The nanobody covered a largely helical face of a dynein light chain from Oligohymenophorea, a surface where charged side chains lay among tyrosines and isoleucines. All structures, and all judgments of whether an edit raised, lowered or preserved binding, were computed rather than measured.

Target sequence: MNHEPEVKATDMEEDMIKRVKEIAINAVKEYKQEKQIAHYIKYEFDKIDGYGWNCIVGRNFGSHIIHQTKKYIFFKINELCLLLWKA

Starting nanobody: QWQLVESGGGLVQAGGSLRLSCTASGFTISRVTMGWYRQTAGNEREWVAFIYTSGFAFYADSVKGRFTISRDNAKNTVYLQMNSLKPEDTAVYYCAADDYGNFPPKQYWGQGTPVTVSS

This is the structural model for those sequences.
């Protein structure tokens, strides 16, 4: 079964979106708790683009955030909503 | 004991090629994210390339199209093929492994292999 992440909103460029998808697929394979998934994604992005990334993982939430240009993505994997941004 | 040993560094002319090797012991490389970093004097280490358990690879913009990360699971070894080398590629290159068995993940490093690209 293909668990392709579904992008809902982003200002990232295609190369970064591709990285998000691969990192998120690995995160949900390795971890089950939403906090662990969020931490893994933030950890990986801090590695590639410097500190300051934030990640929320959950099934149902609202958000309103401020982000750096090209450093925002909201996407889903099955029932999980994932928000990743750098402030 | 997780250990990483880099080799293959040296002096090379601009435009030349080198292949770095990183042999792992104490774990199976196909079950962890492996990566290459580099560090120039007076600067922090910067990432160069990662290879994930799926086999998908990421590259820093500065090396994309010139460097290729790959792995040989039978030899438990990760490679960095560096082509079209430039003087700005001069650095100590480090192999790294992320241990998913911990939360947060723990990162292990080799001792590094120096690469000098002369003009």
């Amino acid at each position: 079964m293909n668990h392709e992440p579904e992008v809902k909103a982003t200002d990232m460029e295609e190369d970064m979106i591709k990285r998000v998808k691969e990192i998120a697929i690995n995160a949900v394979k390795e971890y089950k708790q939403e906090k662990q998934i969020a931490h893994y994604i933030k950890y990986e992005f801090d590695k590639i683009d410097g500190y300051g990334w934030n990640c929320i993982v959950g099934r149902n939430f609202g958000s309103h955030i401020i982000h750096q240009t090209k450093k925002y993505i909201f996407f889903k994997i099955n029932e999980l909503c994932l928000l990743l941004w750098k402030a | 004991q997780w250990q990483l040993v880099e080799s293959g560094g040296g002096l090379v002319q601009a435009g030349g090629s080198l292949r770095l090797s990183c042999t792992a012991s104490g774990f199976t490389i196909s079950r962890v994210t492996m990566g290459w970093y580099r560090q120039t004097a007076g600067n922090e280490r910067e990432w160069v390339a990662f290879i994930y358990t799926s086999g998908f690879a990421f590259y820093a913009d500065s090396v994309k199209g010139r460097f290729t990360i790959s792995r040989d699971n039978a030899k438990n070894t990760v490679y960095l093929q560096m082509n079209s080398l430039k003087p700005e590629d001069t650095a100590v290159y480090y192999c790294a492994a992320d241990d998913y068995g911990n939360f947060p993940p723990k990162q292990y490093w080799g001792q590094g292999t120096p690469v000098t690209v002369s003009s």

Numbering runs sequentially along each chain, without an antibody scheme. Edits were always made in the binder, and the residues they are said to touch belong to the target. Each variant was built on and compared with the baseline, the best design so far.

The first variant carried F56→V and F58→Y in CDR2, where F56 had rested on target K18 and E22, and F58 on R19. It was predicted to bind far more weakly than the baseline. No reliable pose emerged, so lost aromatic coverage at position 56 was only a possible cause.

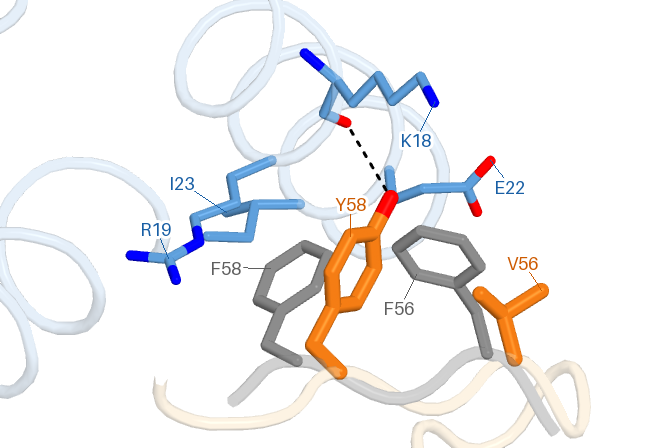
F56→V and F58→Y beside target K18, R19, E22 and I23, with old side chains gray, new ones orange and target residues blue. Throughout, dashed lines are the polar contacts of just the one model drawn; a bond that most other predictions lack is treated as absent in the text.

Next came T33→L and F56→N. T33, in CDR1, had grazed target Y40, while F56 had covered K18 and E22. The prediction, in short, was worse binding. The complex could not be modelled confidently, but a small polar amide may have been a poor substitute for a ring lying on those side chains.

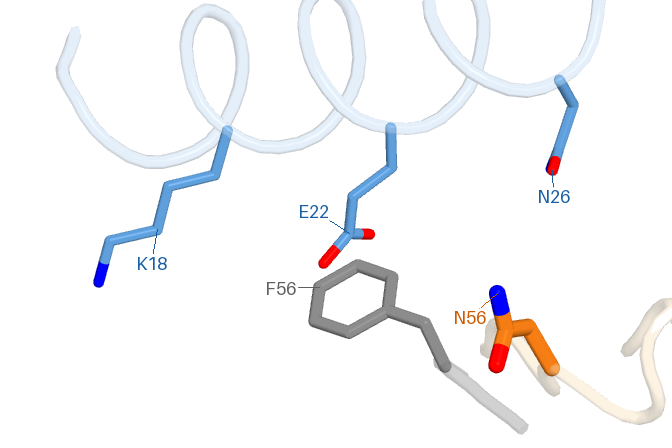
F56→N beside target K18, E22 and N26.

T53→I and S54→H altered CDR2 residues that had brushed target N26 and E22, respectively, while F103→E replaced a CDR3 ring lying on Y31, Q36 and H39. The computed effect on binding was strongly detrimental. Without a dependable structure, the loss could not be assigned to any one edit.

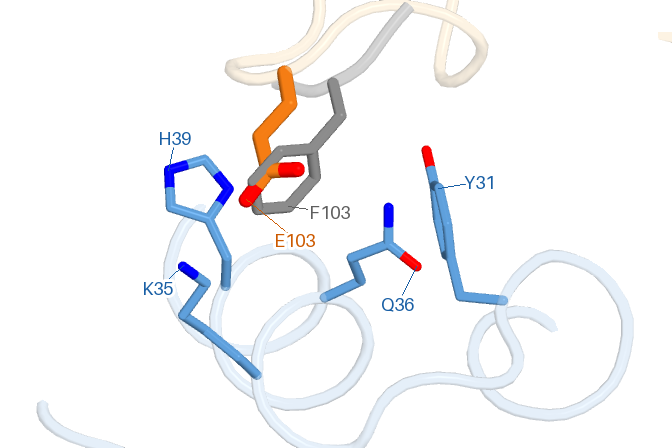
F103→E near target Y31, K35, Q36 and H39, with the variant laid onto the baseline pose.

Y52→N and F58→N exchanged the rings touching target I23 and R19 for amides. With these edits, the binder was expected to bind far less tightly. Its placement was uncertain, though asparagine would plausibly have covered the nonpolar I23 poorly.

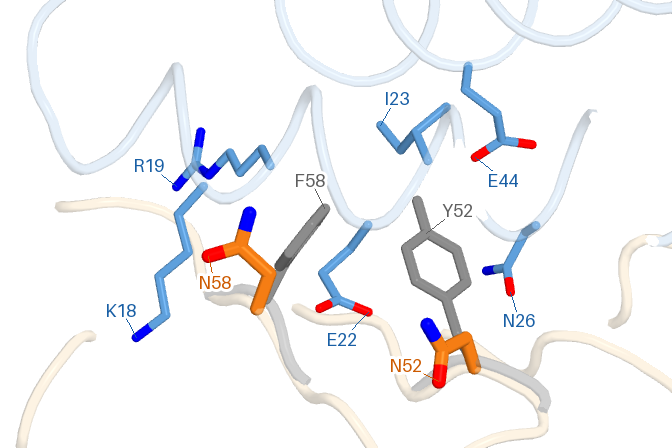
Y52→N and F58→N laid onto the baseline pose near target R19, I23, N26 and E44.

Another variant combined G101→S, at a position without a steady partner, with F103→E, which removed the ring from target Y31, Q36 and H39. With both in place, the target was predicted to be engaged about as well as by the baseline, which was retained. Binder E103 formed a salt bridge with target K35, and S101 remained free. Elsewhere, binder Y52 gained packing on N26 and E44, and T53 a hydrogen bond to E30. The ring at 103 thus seemed dispensable, casting suspicion for the earlier loss on T53→I and S54→H.

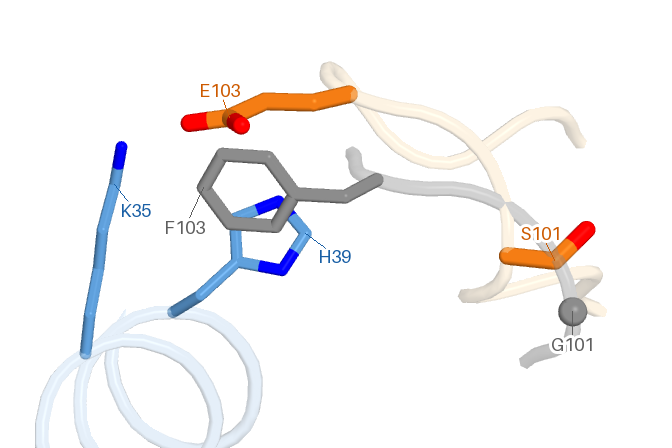
F103→E and G101→S near target K35 and H39, with the old binder laid onto the new pose.

F56→N, Y59→E and F103→Q followed. F56 had covered target K18 and E22, F103 had met Y31, Q36 and H39, and Y59 had no regular partner. Affinity was estimated to be far lower than the baseline's. No trustworthy pose was found; since position 103 had tolerated a polar residue, the CDR2 edits were the likelier cause.

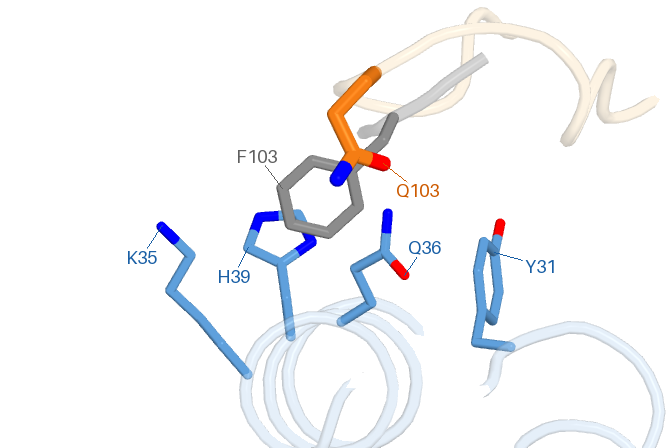
F103→Q laid onto the baseline pose near target Y31, K35, Q36 and H39.

S54→F and Y100→F were evaluated together. S54 had skimmed target E22, and Y100 had lain against E30 and Y40, hydrogen bonding to the latter. This binder was predicted to bind far more weakly. Its geometry was unresolved, and either the missing hydroxyl at 100 or the added bulk at 54 could have been responsible.

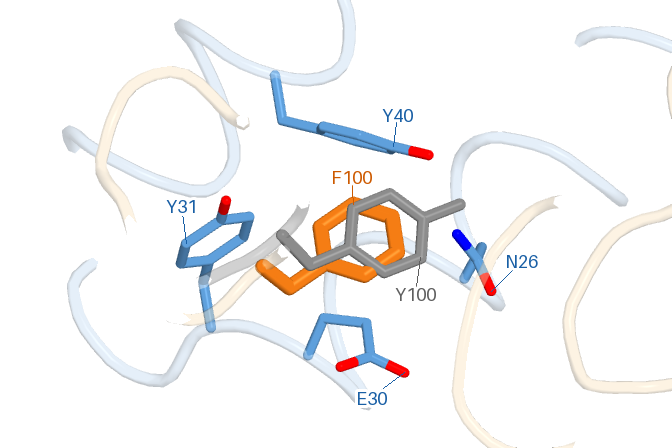
Y100→F beside target N26, E30, Y31 and Y40.

F56→Y added a hydroxyl to the ring on target K18 and E22, and P104→H replaced a proline resting on H39. The computed verdict was much worse binding. No convincing complex was available to explain it, although losing proline may have loosened CDR3.

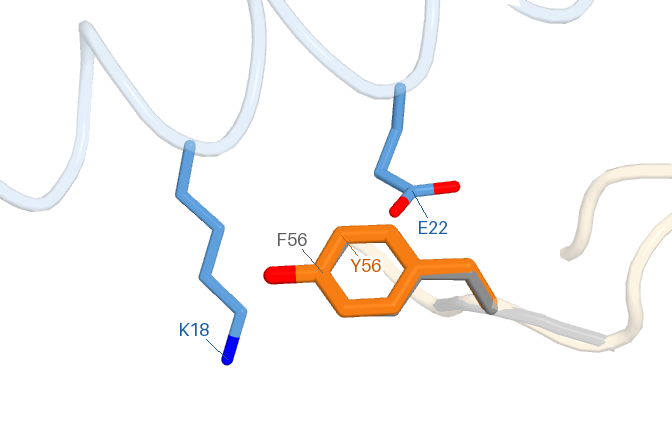
F56→Y beside target K18 and E22.

F50→Y, Y52→F and P104→Y came next. F50 had leaned on target K47 and I48, Y52 on I23, and P104 on H39. The predicted effect was severely detrimental. The pose was too uncertain to separate the hydroxyl changes in CDR2 from the loss of proline.

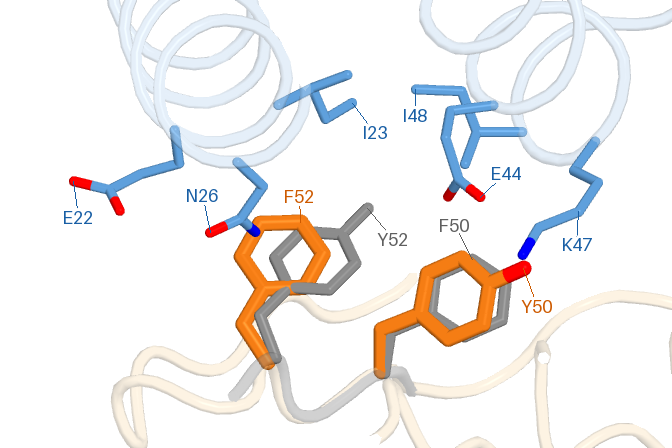
Y52→F and F50→Y laid onto the baseline pose near target I23, E44, K47 and I48.

T33→V and S54→T changed residues in light contact with target Y40 and E22, while Y100→H replaced the tyrosine on E30 and Y40. With these edits, the binder was expected to bind far more tightly, and it became the baseline. H100 nestled among target Y31, Y40, Y43 and E44, making a hydrogen bond to E44 and a backbone hydrogen bond with Y31. T54 hydrogen bonded to N26 and packed against N26 and K29, whereas V33 made only glancing contacts. Binder Y52 also gained packing on N26 and E44, and T53 a bond to E30. The compact, polar histidine probably suited this tyrosine and glutamate patch, though no edit could be credited alone.

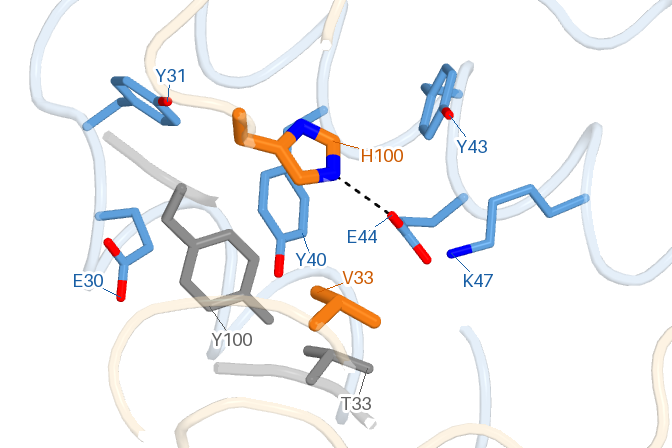
Y100→H and T33→V among target E30, Y31, Y40, Y43, E44 and K47.

On this baseline, F50→N, Y52→L and D98→L were tried. F50 had sat by target K47 and I48, while Y52 had touched I23 and N26 and hydrogen bonded to E44. D98, although near the like-charged E44, had bonded to Y43 and formed a salt bridge with K47. With the edits in place, predicted engagement was far worse. No pose was credible, but the lost rings and polar bonds presumably outweighed any relief of repulsion.

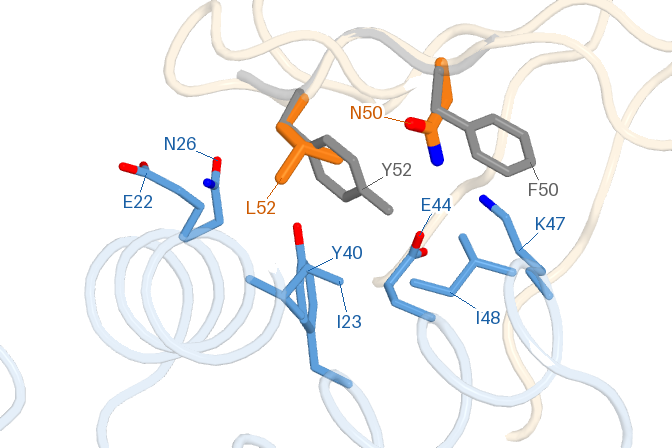
Y52→L and F50→N laid onto the baseline pose near target I23, N26, E44, K47 and I48.

T53→Q replaced a residue hydrogen bonded to target N26 and E30, and F103→E removed the ring from H39. Affinity was estimated to be higher than the baseline's, and both edits were carried forward. Q53 made a backbone hydrogen bond with N26, lay against E30 and Y40, and bonded to Y40, while E103 only grazed K35. Glutamine's longer reach may have helped, although its contribution was not isolated.

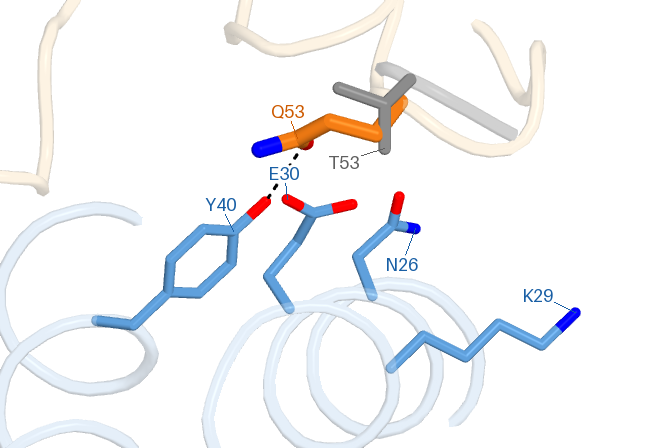
T53→Q beside target N26, K29, E30 and Y40.

Q53→M, T54→N and H100→T were then evaluated. Q53 had bonded to target N26 and Y40, T54 to N26, and H100 to Y31 and E44. This binder was modelled as binding far more weakly. It had no well-defined pose, but threonine was probably too short to fill the histidine's site.

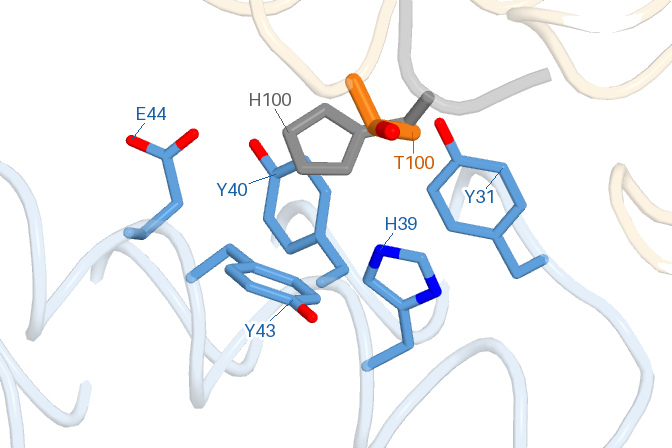
H100→T among target Y31, H39, Y40, Y43 and E44.

Q53→P replaced the glutamine contacting target N26, E30 and Y40, and F58→V shortened a residue lying on R19 and I23. In brief, better binding was predicted, and this variant became the baseline. P53 only brushed N26 and Y40, and V58 still met R19. Target R19 also gained packing from binder F56 and a backbone hydrogen bond with Y59. The contacts at 53 did not explain the gain; proline may have steadied CDR2, or valine may have made room around R19.

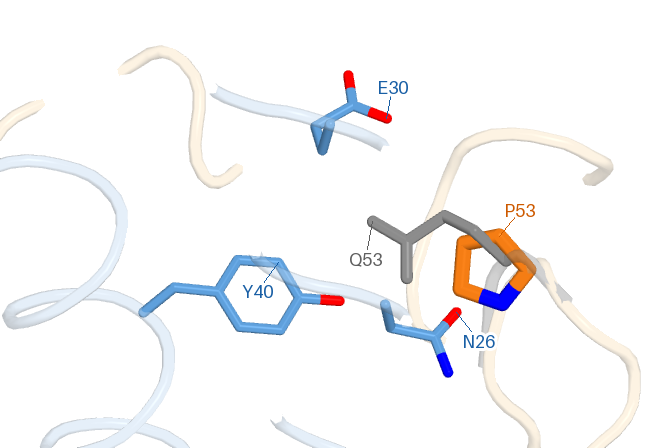
Q53→P beside target N26, E30 and Y40.

Y52→H and P53→F changed the tyrosine spanning target I23, N26 and E44 and the proline skimming N26 and Y40. The computed effect was strongly unfavorable. No reliable complex resulted, but histidine may have fallen short of E44, or phenylalanine may have crowded the loop.

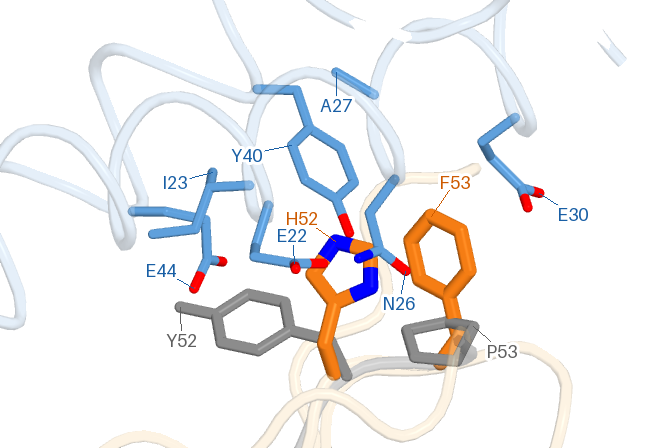
Y52→H and P53→F laid onto the baseline pose near target I23, N26, E30, Y40 and E44.

T54→S, F56→L and Y59→H were made together. T54 had held target N26, F56 had covered K18, R19 and E22, and Y59 had made a backbone bond with R19. With these edits, the binder was expected to bind much less tightly. S54 kept the hydrogen bonds to N26 but lost the packing, L56 lay only on E22, and H59 merely grazed R19. Thinner contact along this helix probably accounted for the loss.

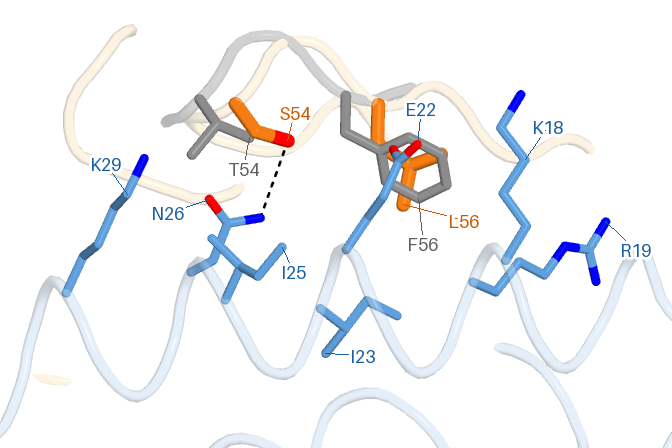
T54→S and F56→L beside target K18, R19, E22 and N26.

G101→I and Q107→W enlarged CDR3 residues that had made faint contacts, G101 with target Y31 and Q107 with Y43 and K47. With both in place, the target was predicted to be engaged far worse than by the baseline. W107 bonded to Y43 and packed against K47, and I101 still only brushed Y31. However, binder V33, D98 and H100 lost their packing on target E44, K47 and Y31, respectively, suggesting that the added bulk disturbed the surrounding fit.

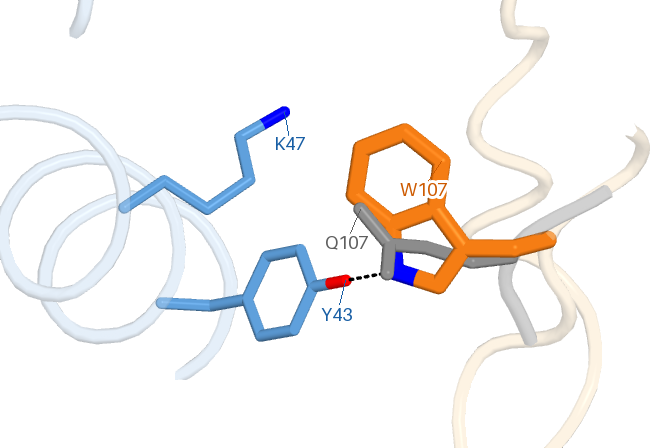
Q107→W beside target Y43 and K47.

The best design overall therefore carried T33→V, T53→P, S54→T, F58→V, Y100→H and F103→E. Its interface was modelled with confidence, and its predicted binding was far better than that of the starting nanobody.

Final sequence: QWQLVESGGGLVQAGGSLRLSCTASGFTISRVVMGWYRQTAGNEREWVAFIYPTGFAVYADSVKGRFTISRDNAKNTVYLQMNSLKPEDTAVYYCAADDHGNEPPKQYWGQGTPVTVSS

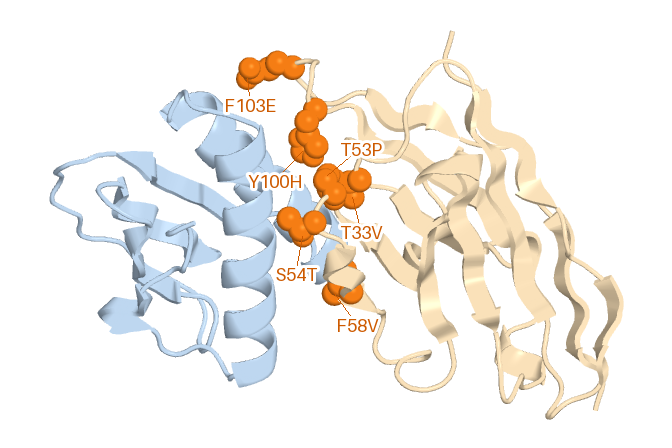
The final complex, with the target pale blue, the binder pale orange and side chains that differ from the start as orange spheres.

The predictions favored a binder with aromatic CDR2 side chains laid across the target's helices: F50 on K47 and I48, Y52 on I23, N26 and E44, and F56 on K18, R19 and E22. They also favored compact polar residues that both packed and hydrogen bonded, namely T54 at target N26, D98 at Y43 and K47, and H100 between E44 and the nearby tyrosines. Binder positions 58 and 103 did not need rings, and position 53 accepted glutamine or proline. The changes to avoid were replacing F50, Y52, F56 or P104, placing large nonpolar residues at 53, and adding bulk at 54 or at 101 and 107, although each of these was tested only alongside other edits.